User: The target is a TIR domain-containing protein from an unclassified Acidobacteriota.
Target sequence: MSYKAFVSSTVKDIDLARDLAQRLEGAGIKVNAVDKAAASGEVISTKIKRALTEADEVFVILTQESLDNSNLMFEIGAASSLRKRITPIVVGLEPGELPSIIRNLKYVRYPDVGKYIEGLERQAKAA
Starting nanobody, with both chains numbered sequentially: QVQLQESGGGLVQAGGSLRLSCAASGNIYSFLAMGWYRQAPGKEREFVAAIFIFGSAKYADSVKGRFTISRDNAKNTVYLQMNSLKPEDTAVYYCASARAKYWGQGTQVTVSS

Predicted complex (target, then binder):
């Protein structure tokens, strides 16, 4: 049955998030939402809360431009408090540049994303 | 500093195929999206195809079904497979980075009838 993903990024990286979503859907993974991280202190919409709650995996796009973005860190915290599988997708960053919350997760560097999704695709087909 | 190097152009008969390559070097953020444009003599440069880092692609209507863009992120290389070529495809083909900020030198494709 359908493996469900939630994809999150900053506003600046939304095109990367949409690109990843299309790749995931091409592999048979349903993307519940592609979300620009909510501004700090804003109420997360009911639609976004439900999409996050129903997701099996949360993908987070990380670039140099996203490292100091408090809205993105807030969404990671929300996903963590829901005990979601969180998979950061790291683009053009060295491990030493990653925030500690990210270094403790099983992140994927951008050249390896294809192999990671092929693994999810094989799982979906075997089901 | 971004550098783009095209290769694979040449002379081919109508109905034939060519594969163009574009090797990119430099900061990854400059080529999160990469693509191909072409310019025939006396015409404006026109969009052909683009591909994003994770594989989504867009095509001009005139090439859909005949051309396929792909990329190898490990090699930072983008490919344009051109099948069923027509004399109208004759042009200089340029590799371009995101937002068409950086351009390659161009490679000539000539399709004879």
């Amino acid at each position: 049955m359908s493996y469900k993903a939630f994809v999150s990024s900053t506003v600046k990286d939304i095109d990367l998030a949409r690109d990843l979503a299309q790749r995931l859907e091409g592999a048979g993974i349903k993307v519940n939402a592609v979300d620009k991280a909510a501004a700090s202190g804003e109420v997360i919409s009911t639609k976004i809360k439900r999409a996050l709650t129903e997701a099996d995996e949360v993908f987070v796009i990380l670039t140099q431009e996203s490292l100091d973005n408090s809205n993105l860190m807030f969404e990671i915290g929300a996903a963590s408090s829901l005990r979601k599988r969180i998979t950061p997708i790291v683009v053009g960053l060295e491990p030493g540049e990653l925030p500690s919350i990210i270094r403790n997760l099983k992140y994927v560097r951008y050249p390896d994303v294809g192999k990671y999704i092929e693994g999810l695709e094989r799982q979906a087909k075997a089901a | 500093q971004v550098q783009l190097q095209e290769s694979g152009g040449g002379l081919v008969q109508a109905g034939g195929s060519l594969r163009l390559s574009c090797a990119a070097s430099g900061n990854i953020y400059s080529f999160l999206a990469m693509g191909w444009y072409r310019q025939a003599p006396g015409k404006e440069r026109e969009f052909v195809a683009a591909i994003f880092i994770f594989g989504s692609a867009k095509y001009a209507d005139s090439v859909k079904g005949r051309f396929t863009i792909s990329r190898d992120n490990a090699k930072n290389t983008v490919y344009l497979q051109m099948n069923s070529l027509k004399p109208e495809d004759t042009a200089v083909y340029y590799c371009a980075s995101a937002r068409a900020k950086y351009w390659g030198q161009g490679t000539q494709v000539t399709v004879s009838s």
All structures and effects discussed here are computed from modelled interfaces; none was measured in an experiment. What does Y29L + F54H do to the binder's affinity for the target?

Advisor: Lowers it, by a large predicted margin, so the starting design remains the template. Tyr29, in CDR1, packs on the target's Thr63, Gln64, Val91 and Gly92, and its side chain hydrogen-bonds to the backbone of the last three. Phe54, in CDR2, packs on the target's Leu16, Asp19, Leu20, Ile89 and Val113, while its own backbone bonds to Asp19. The mutant has no dependable modelled pose. A likely reason is that leucine can't make tyrosine's hydrogen bonds and histidine is more polar than phenylalanine among greasy neighbours. The two effects can't be separated.

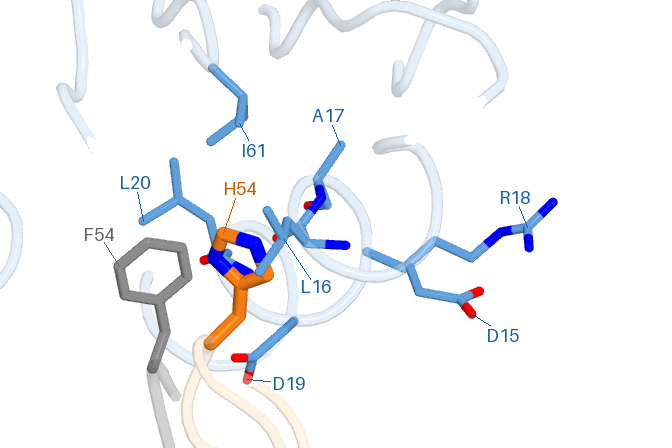
Close-up of F54H laid onto the earlier pose, near target residues Asp15, Leu16, Asp19 and Leu20 (old side chain gray, new one orange, target blue). Only one of the repeated predictions is pictured each time, with dashes for its possible hydrogen bonds; the text counts only contacts that most of the models share.

User: Were the binder to carry I28E + L32V + F52T + I53F, how would it fare against the target relative to the template?

Advisor: Likely far worse, so the template stands. In CDR1, Ile28 packs on the target's Tyr110 and Leu32 on its Leu16. In CDR2, Phe52 packs on Asp19, and Ile53 packs on Tyr110 while its backbone bonds to Asp19. With all four replaced, the model finds no pose to trust. Swapping greasy side chains for polar ones at 28 and 52 may cost packing, but the share of each substitution is unknown.

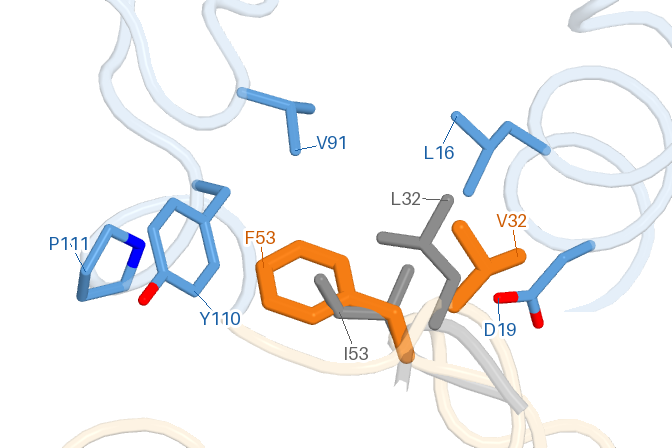
Close-up of L32V and I53F laid onto the earlier pose, near target residues Leu16, Asp19, Val91, Tyr110 and Pro111.

User: Where does the F52H + I53H + F54K mutant stand relative to the template in terms of binding the target?

Advisor: Far behind it, by prediction; the template is kept. All three positions are neighbours in CDR2: Phe52 rests on the target's Asp19, Ile53 on its Tyr110, and Phe54 among Leu16, Leu20, Ile89 and Val113. Again the modelled complex doesn't settle. Lysine's charge probably suits the greasy surroundings of position 54 poorly, though the two histidines may contribute.

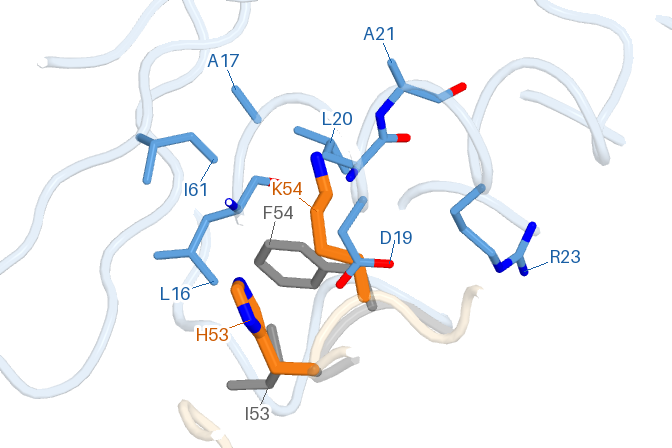
Close-up of I53H and F54K laid onto the earlier pose, near target residues Leu16, Asp19, Leu20 and Arg23.

User: What's the verdict on L32I + F52W?

Advisor: Favourable: predicted binding improves, and this mutant becomes the template. Ile32 keeps the contact with the target's Leu16 and adds Val91. Trp52 still packs on Asp19, but now also packs on Asp15 and hydrogen-bonds to it. Elsewhere, the binder's Arg99, in CDR3, gains a salt bridge with Asp13. Tyr29 gives up its bonds to the backbone of Gln64 and Val91 and picks up packing on Glu65. Tryptophan's larger, hydrogen-bonding side chain plausibly helps, but the pair was tested together.

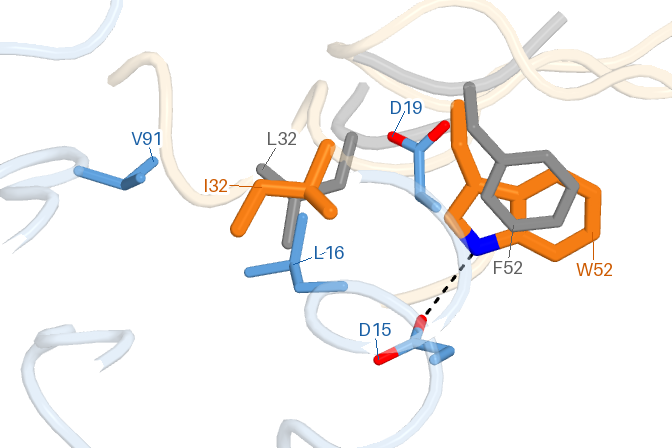
Close-up of L32I and F52W, near target residues Asp15, Leu16, Asp19 and Val91.

User: Rate I53Y + G55R as positive, negative or null for affinity.

Advisor: Positive, most likely, and the mutant is the new template. Tyr53 keeps the backbone bond to the target's Asp19 and the packing on Tyr110, and extends to Pro111. Arg55 makes only slight contact with Asp19 and Gln22, in place of the backbone bond to Asp19 that Gly55 made. The whole pose shifts: Ile32 now reaches Tyr110, while Ile28 leaves it. Tyrosine's broad aromatic ring may suit the Tyr110 and Pro111 surface; what Arg55 adds is unclear.

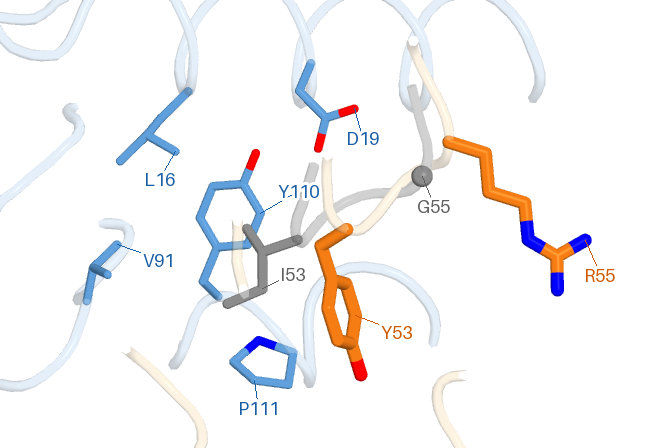
Close-up of I53Y and G55R, near target residues Leu16, Asp19, Val91, Tyr110 and Pro111.

User: Is Y29V + S56H + K101R tolerated without loss of affinity?

Advisor: Yes, tolerated, with predicted affinity about unchanged; the template isn't replaced. Tyr29 packs on the target's Val91, Gly92 and Pro111, whereas Val29 only grazes the first two. In CDR2, Ser56 bonds to Asp19 through both backbone and side chain. His56 keeps the backbone bond, hydrogen-bonds to Asp15 instead, and packs on Asp15, Arg18 and Asp19. Position 101, in CDR3, has no steady contact with either residue. The larger histidine may offset what the smaller valine loses.

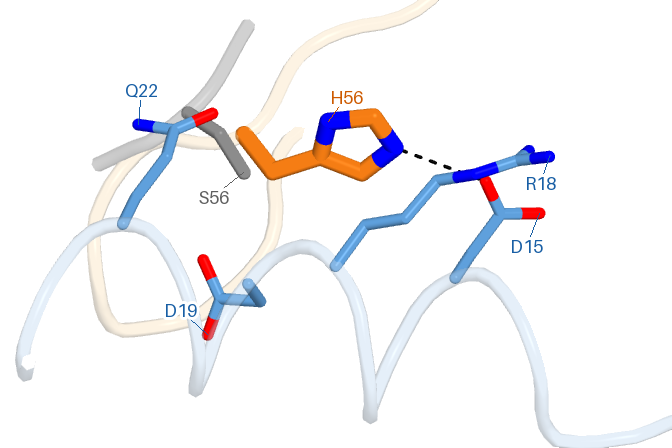
Close-up of S56H, near target residues Asp15, Arg18, Asp19 and Gln22.

User: What does Y29F + Y53S + F54L + S56T do to the binder's affinity?

Advisor: Lowers it sharply, by prediction, and the template holds. Tyr53 packs on the target's Tyr110 and Pro111. Phe54 packs on Asp19, Arg23, Tyr110 and Val113, with backbone bonds to Asp19 and Gln22. Tyr29 and Ser56 lose nothing as drastic in size, yet no credible pose emerges for the combination. Removing two aromatic rings, at 53 and 54, is a plausible cause, but not an isolated one.

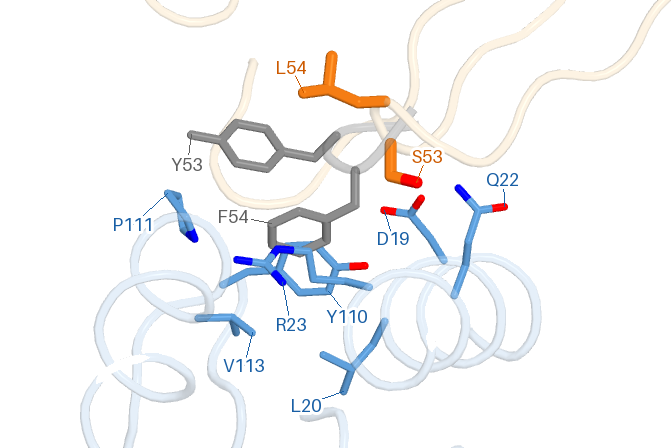
Close-up of Y53S and F54L laid onto the earlier pose, near target residues Asp19, Arg23, Tyr110, Pro111 and Val113.

User: Were the binder to carry I28T + M34A, how would it fare relative to the template?

Advisor: Likely far worse, leaving the template in place. Ile28 packs only on the target's Pro111, and Met34, also in CDR1, has no steady contact with the target at all. Even so, the mutant gives no reliable modelled pose. The contacts don't explain so large a drop.

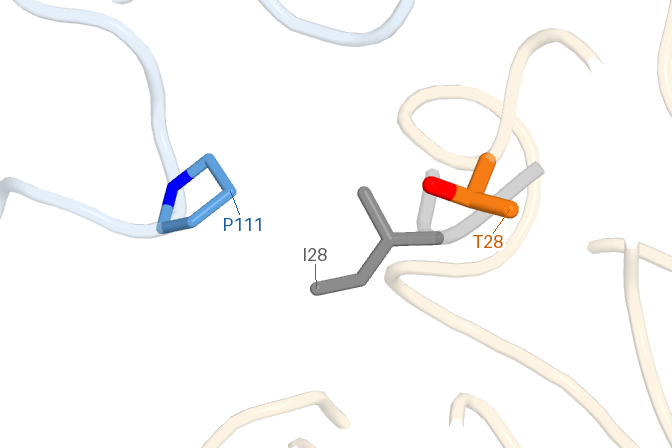
Close-up of I28T, near target residue Pro111.

User: Where does I28T + S56H + A57T + K101R stand relative to the template?

Advisor: Ahead of it, by prediction, and it becomes the template. Thr28 keeps just a light touch on the target's Pro111. His56 again bonds to Asp15, packs on Asp15, Arg18 and Asp19, and retains its backbone bond to Asp19. Arg101 now forms a salt bridge with Glu65, and Arg99 packs on that same residue. Thr57 touches nothing steadily. Opposite charges at 101 and Glu65 may help, alongside His56. I28T is evidently tolerable in this setting.

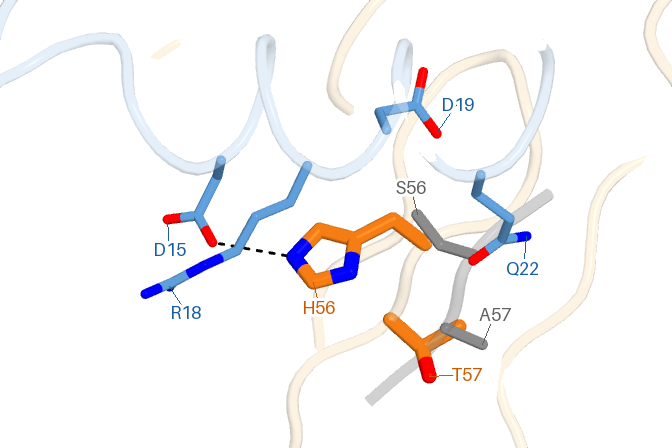
Close-up of S56H and A57T, near target residues Asp15, Arg18, Asp19 and Gln22.

User: What's the verdict on Y29V + S30D?

Advisor: Unfavourable, with weaker predicted binding, so the template is unchanged. Tyr29 now packs on the target's Gly92, Arg109 and Pro111 and hydrogen-bonds to Arg109; Val29 merely brushes Gly92. Position 30 has no steady contact before or after, and Arg99 loses its packing on Glu65. Valine is smaller and can't replace the hydrogen bond, which may account for the loss, though S30D isn't ruled out.

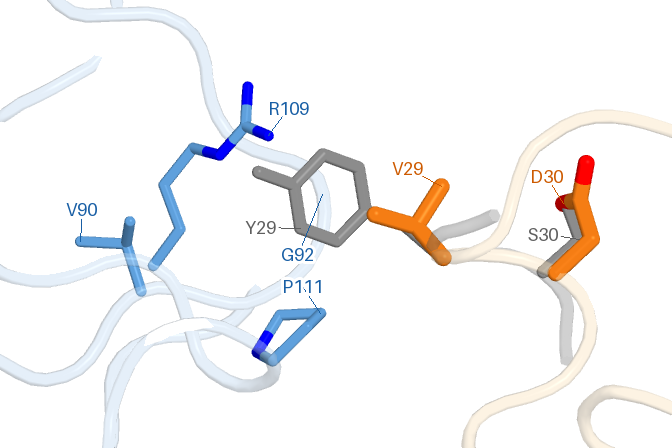
Close-up of Y29V and S30D, near target residues Gly92, Arg109 and Pro111.

User: Rate Y29R + Y53K + F54Y for affinity.

Advisor: Negative, most likely, and strongly so; the template stays. Tyr29 sits by the target's Arg109, Tyr53 packs on Tyr110 and Pro111, and Phe54 packs on Asp19, Arg23, Tyr110 and Val113. The mutant's pose can't be modelled with confidence. Arg29 would bring a positive charge near Arg109, a possible source of repulsion, but any of the three substitutions could matter.

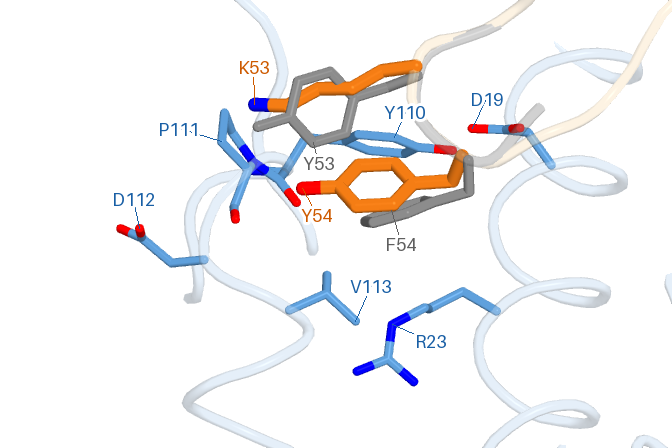
Close-up of Y53K and F54Y laid onto the earlier pose, near target residues Asp19, Arg23, Tyr110, Pro111 and Val113.

User: Is T28D + Y53L tolerated without loss of affinity?

Advisor: No, much affinity is lost in the prediction, and the template remains. Thr28 only skims the target's Pro111, while Tyr53 packs on Tyr110 and Pro111 and bonds to Asp19 through its backbone. No convincing pose survives the pair. Leucine lacks the aromatic ring that tyrosine offers here, which may matter, but Asp28 can't be excluded.

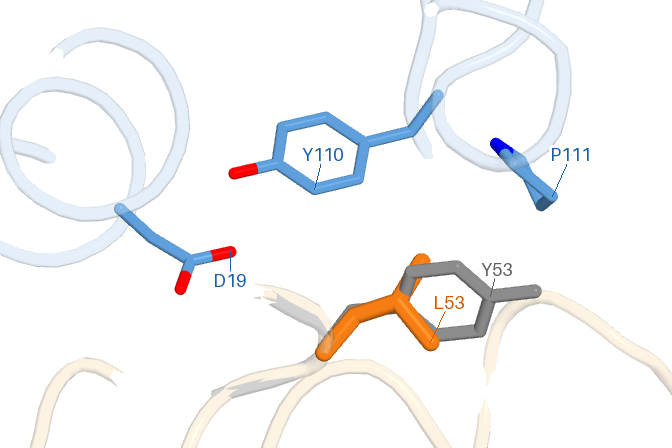
Close-up of Y53L laid onto the earlier pose, near target residues Asp19, Tyr110 and Pro111.

User: What does I32L + W52L + H56I do to affinity?

Advisor: Lowers it greatly, by prediction; the template is retained. Ile32 packs on the target's Val91, Tyr110 and Pro111. Trp52 packs on Asp15, Leu16 and Asp19, and His56 bonds to Asp15 and packs on Arg18 as well. The model reaches no firm pose for the mutant. Leucine and isoleucine can't supply polar side-chain contacts to this charged patch, a likely handicap at 52 and 56.

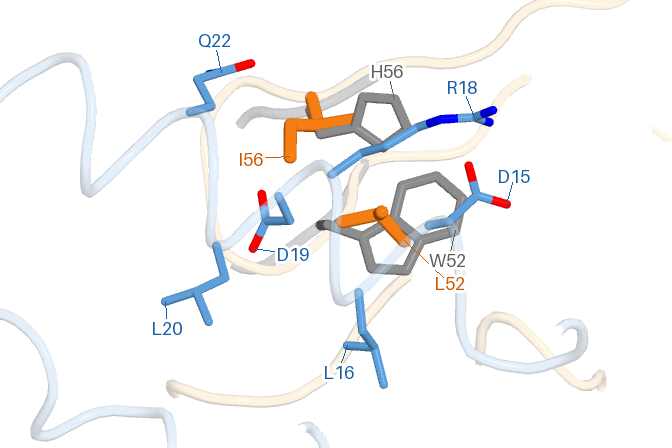
Close-up of W52L and H56I laid onto the earlier pose, near target residues Asp15, Leu16, Arg18 and Asp19.

User: Were the binder to carry I32L + M34A + H56T, how would it fare?

Advisor: Likely worse than the template, which carries on. Leu32 keeps the target's Val91 and Tyr110 but loses Pro111. Thr56 keeps the backbone bond to Asp19 and its side chain bonds to Asp19 and Gln22, yet contact with Asp15 and Arg18 disappears. Arg99 also stops packing on Glu65, and position 34 remains without steady contact. Threonine's shorter reach may be part of the cost.

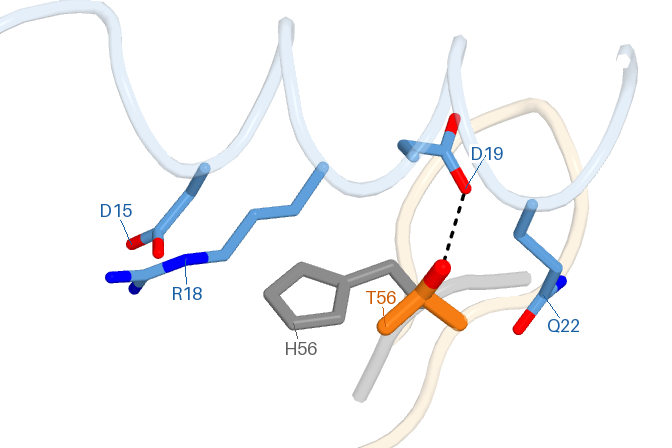
Close-up of H56T, near target residues Asp15, Arg18, Asp19 and Gln22.

User: Where does Y29V + M34A + R55G stand relative to the template?

Advisor: Ahead of it, by prediction, so this mutant takes over as the template. Val29 packs on the target's Val91, giving up tyrosine's contacts with Gly92, Arg109 and Pro111 and its hydrogen bond to Arg109. Gly55 keeps the backbone bond to Asp19 that Arg55 made, and Ala34 has no steady contact. These contacts don't explain the gain, and none of the three substitutions can claim it alone.

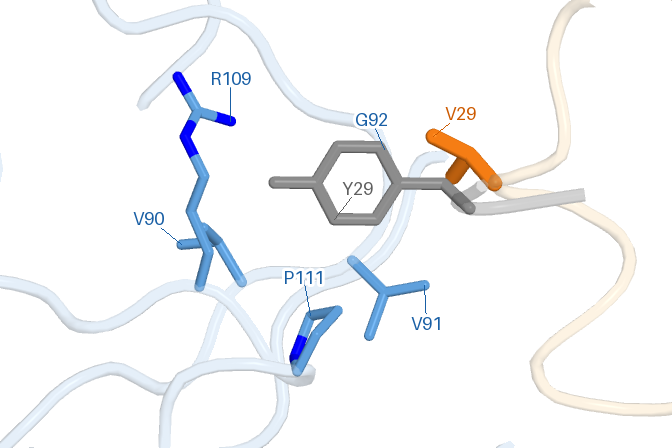
Close-up of Y29V, near target residues Val91, Gly92, Arg109 and Pro111.

User: What's the verdict on Y53G + F54L + H56D?

Advisor: Unfavourable, with far weaker predicted binding; the template stays. Tyr53 and Phe54 both pack on the target's Tyr110, and His56 bonds to Asp15 and packs on Asp19. The mutant has no trustworthy pose. Asp56 would place a negative charge near two target aspartates, probably unfavourably, while Gly53 removes a side chain altogether.

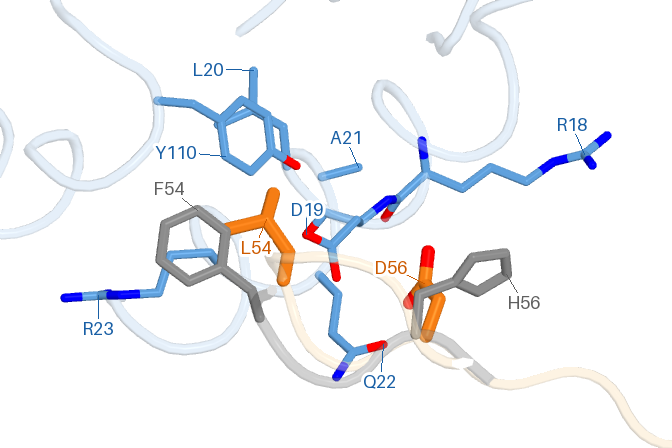
Close-up of F54L and H56D laid onto the earlier pose, near target residues Arg18, Asp19, Arg23 and Tyr110.

User: Rate V29I + I32L + G55R for affinity.

Advisor: Negative, most likely, by a wide margin, and the template is kept. Val29 packs on the target's Val91, Ile32 on Tyr110 and Pro111, and Gly55 bonds to Asp19 through its backbone. Although two of the substitutions are mild in character, the modelled pose is lost. The contacts don't show which one is responsible.

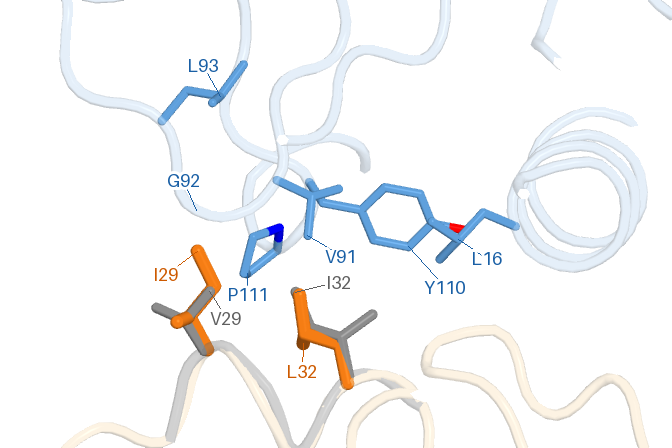
Close-up of V29I and I32L laid onto the earlier pose, near target residues Leu16, Val91, Tyr110 and Pro111.

User: Which design is best overall?

Advisor: The Y29V + M34A + R55G mutant, built on the earlier accepted substitutions. It is predicted to bind far better than the starting design.
Final sequence: QVQLQESGGGLVQAGGSLRLSCAASGNTVSFIAAGWYRQAPGKEREFVAAIWYFGHTKYADSVKGRFTISRDNAKNTVYLQMNSLKPEDTAVYYCASARARYWGQGTQVTVSS

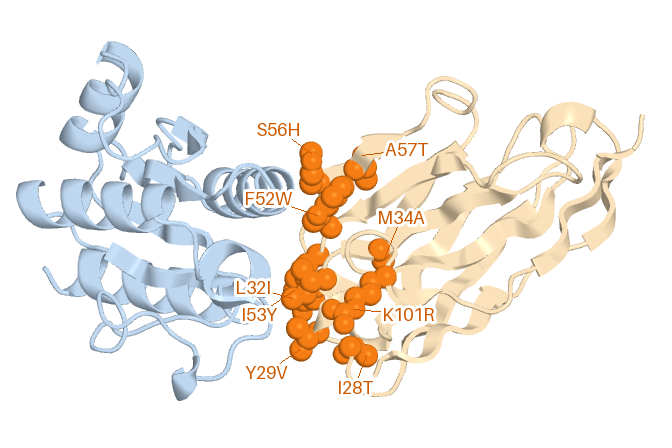
The whole final complex, target pale blue and binder pale orange, with side chains that differ from the start shown as orange spheres.

User: What does this target want from a binder?

Advisor: The predictions favor a CDR2 that carries most of the interface. Position 54 wants phenylalanine: histidine, lysine, leucine and tyrosine all appear in mutants that fare far worse, though always with other changes. Position 53 favors tyrosine, against the target's Tyr110 and Pro111, and position 52 favors tryptophan, against Asp15, Leu16 and Asp19. Position 56 favors histidine, which reaches Asp15 and Arg18; threonine, isoleucine and aspartate accompany losses.

In CDR1, position 32 favors isoleucine; the mutants with valine or leucine there all do worse. Position 29 is less settled: valine is neutral, worse or better depending on its companions. So is position 55, where arginine arrives with one gain and one large loss, and returning to glycine accompanies another gain.

The target's acidic residues give positive side chains a role. In the final model, Arg99 makes salt bridges with Asp13 and Glu65, and Lys58 makes one with Asp15, though neither binder residue was varied. Avoid adding acids: aspartate or glutamate at 28, 30 or 56 came only in mutants predicted to bind worse. Avoid, too, stripping the aromatic side chains from 52 to 54.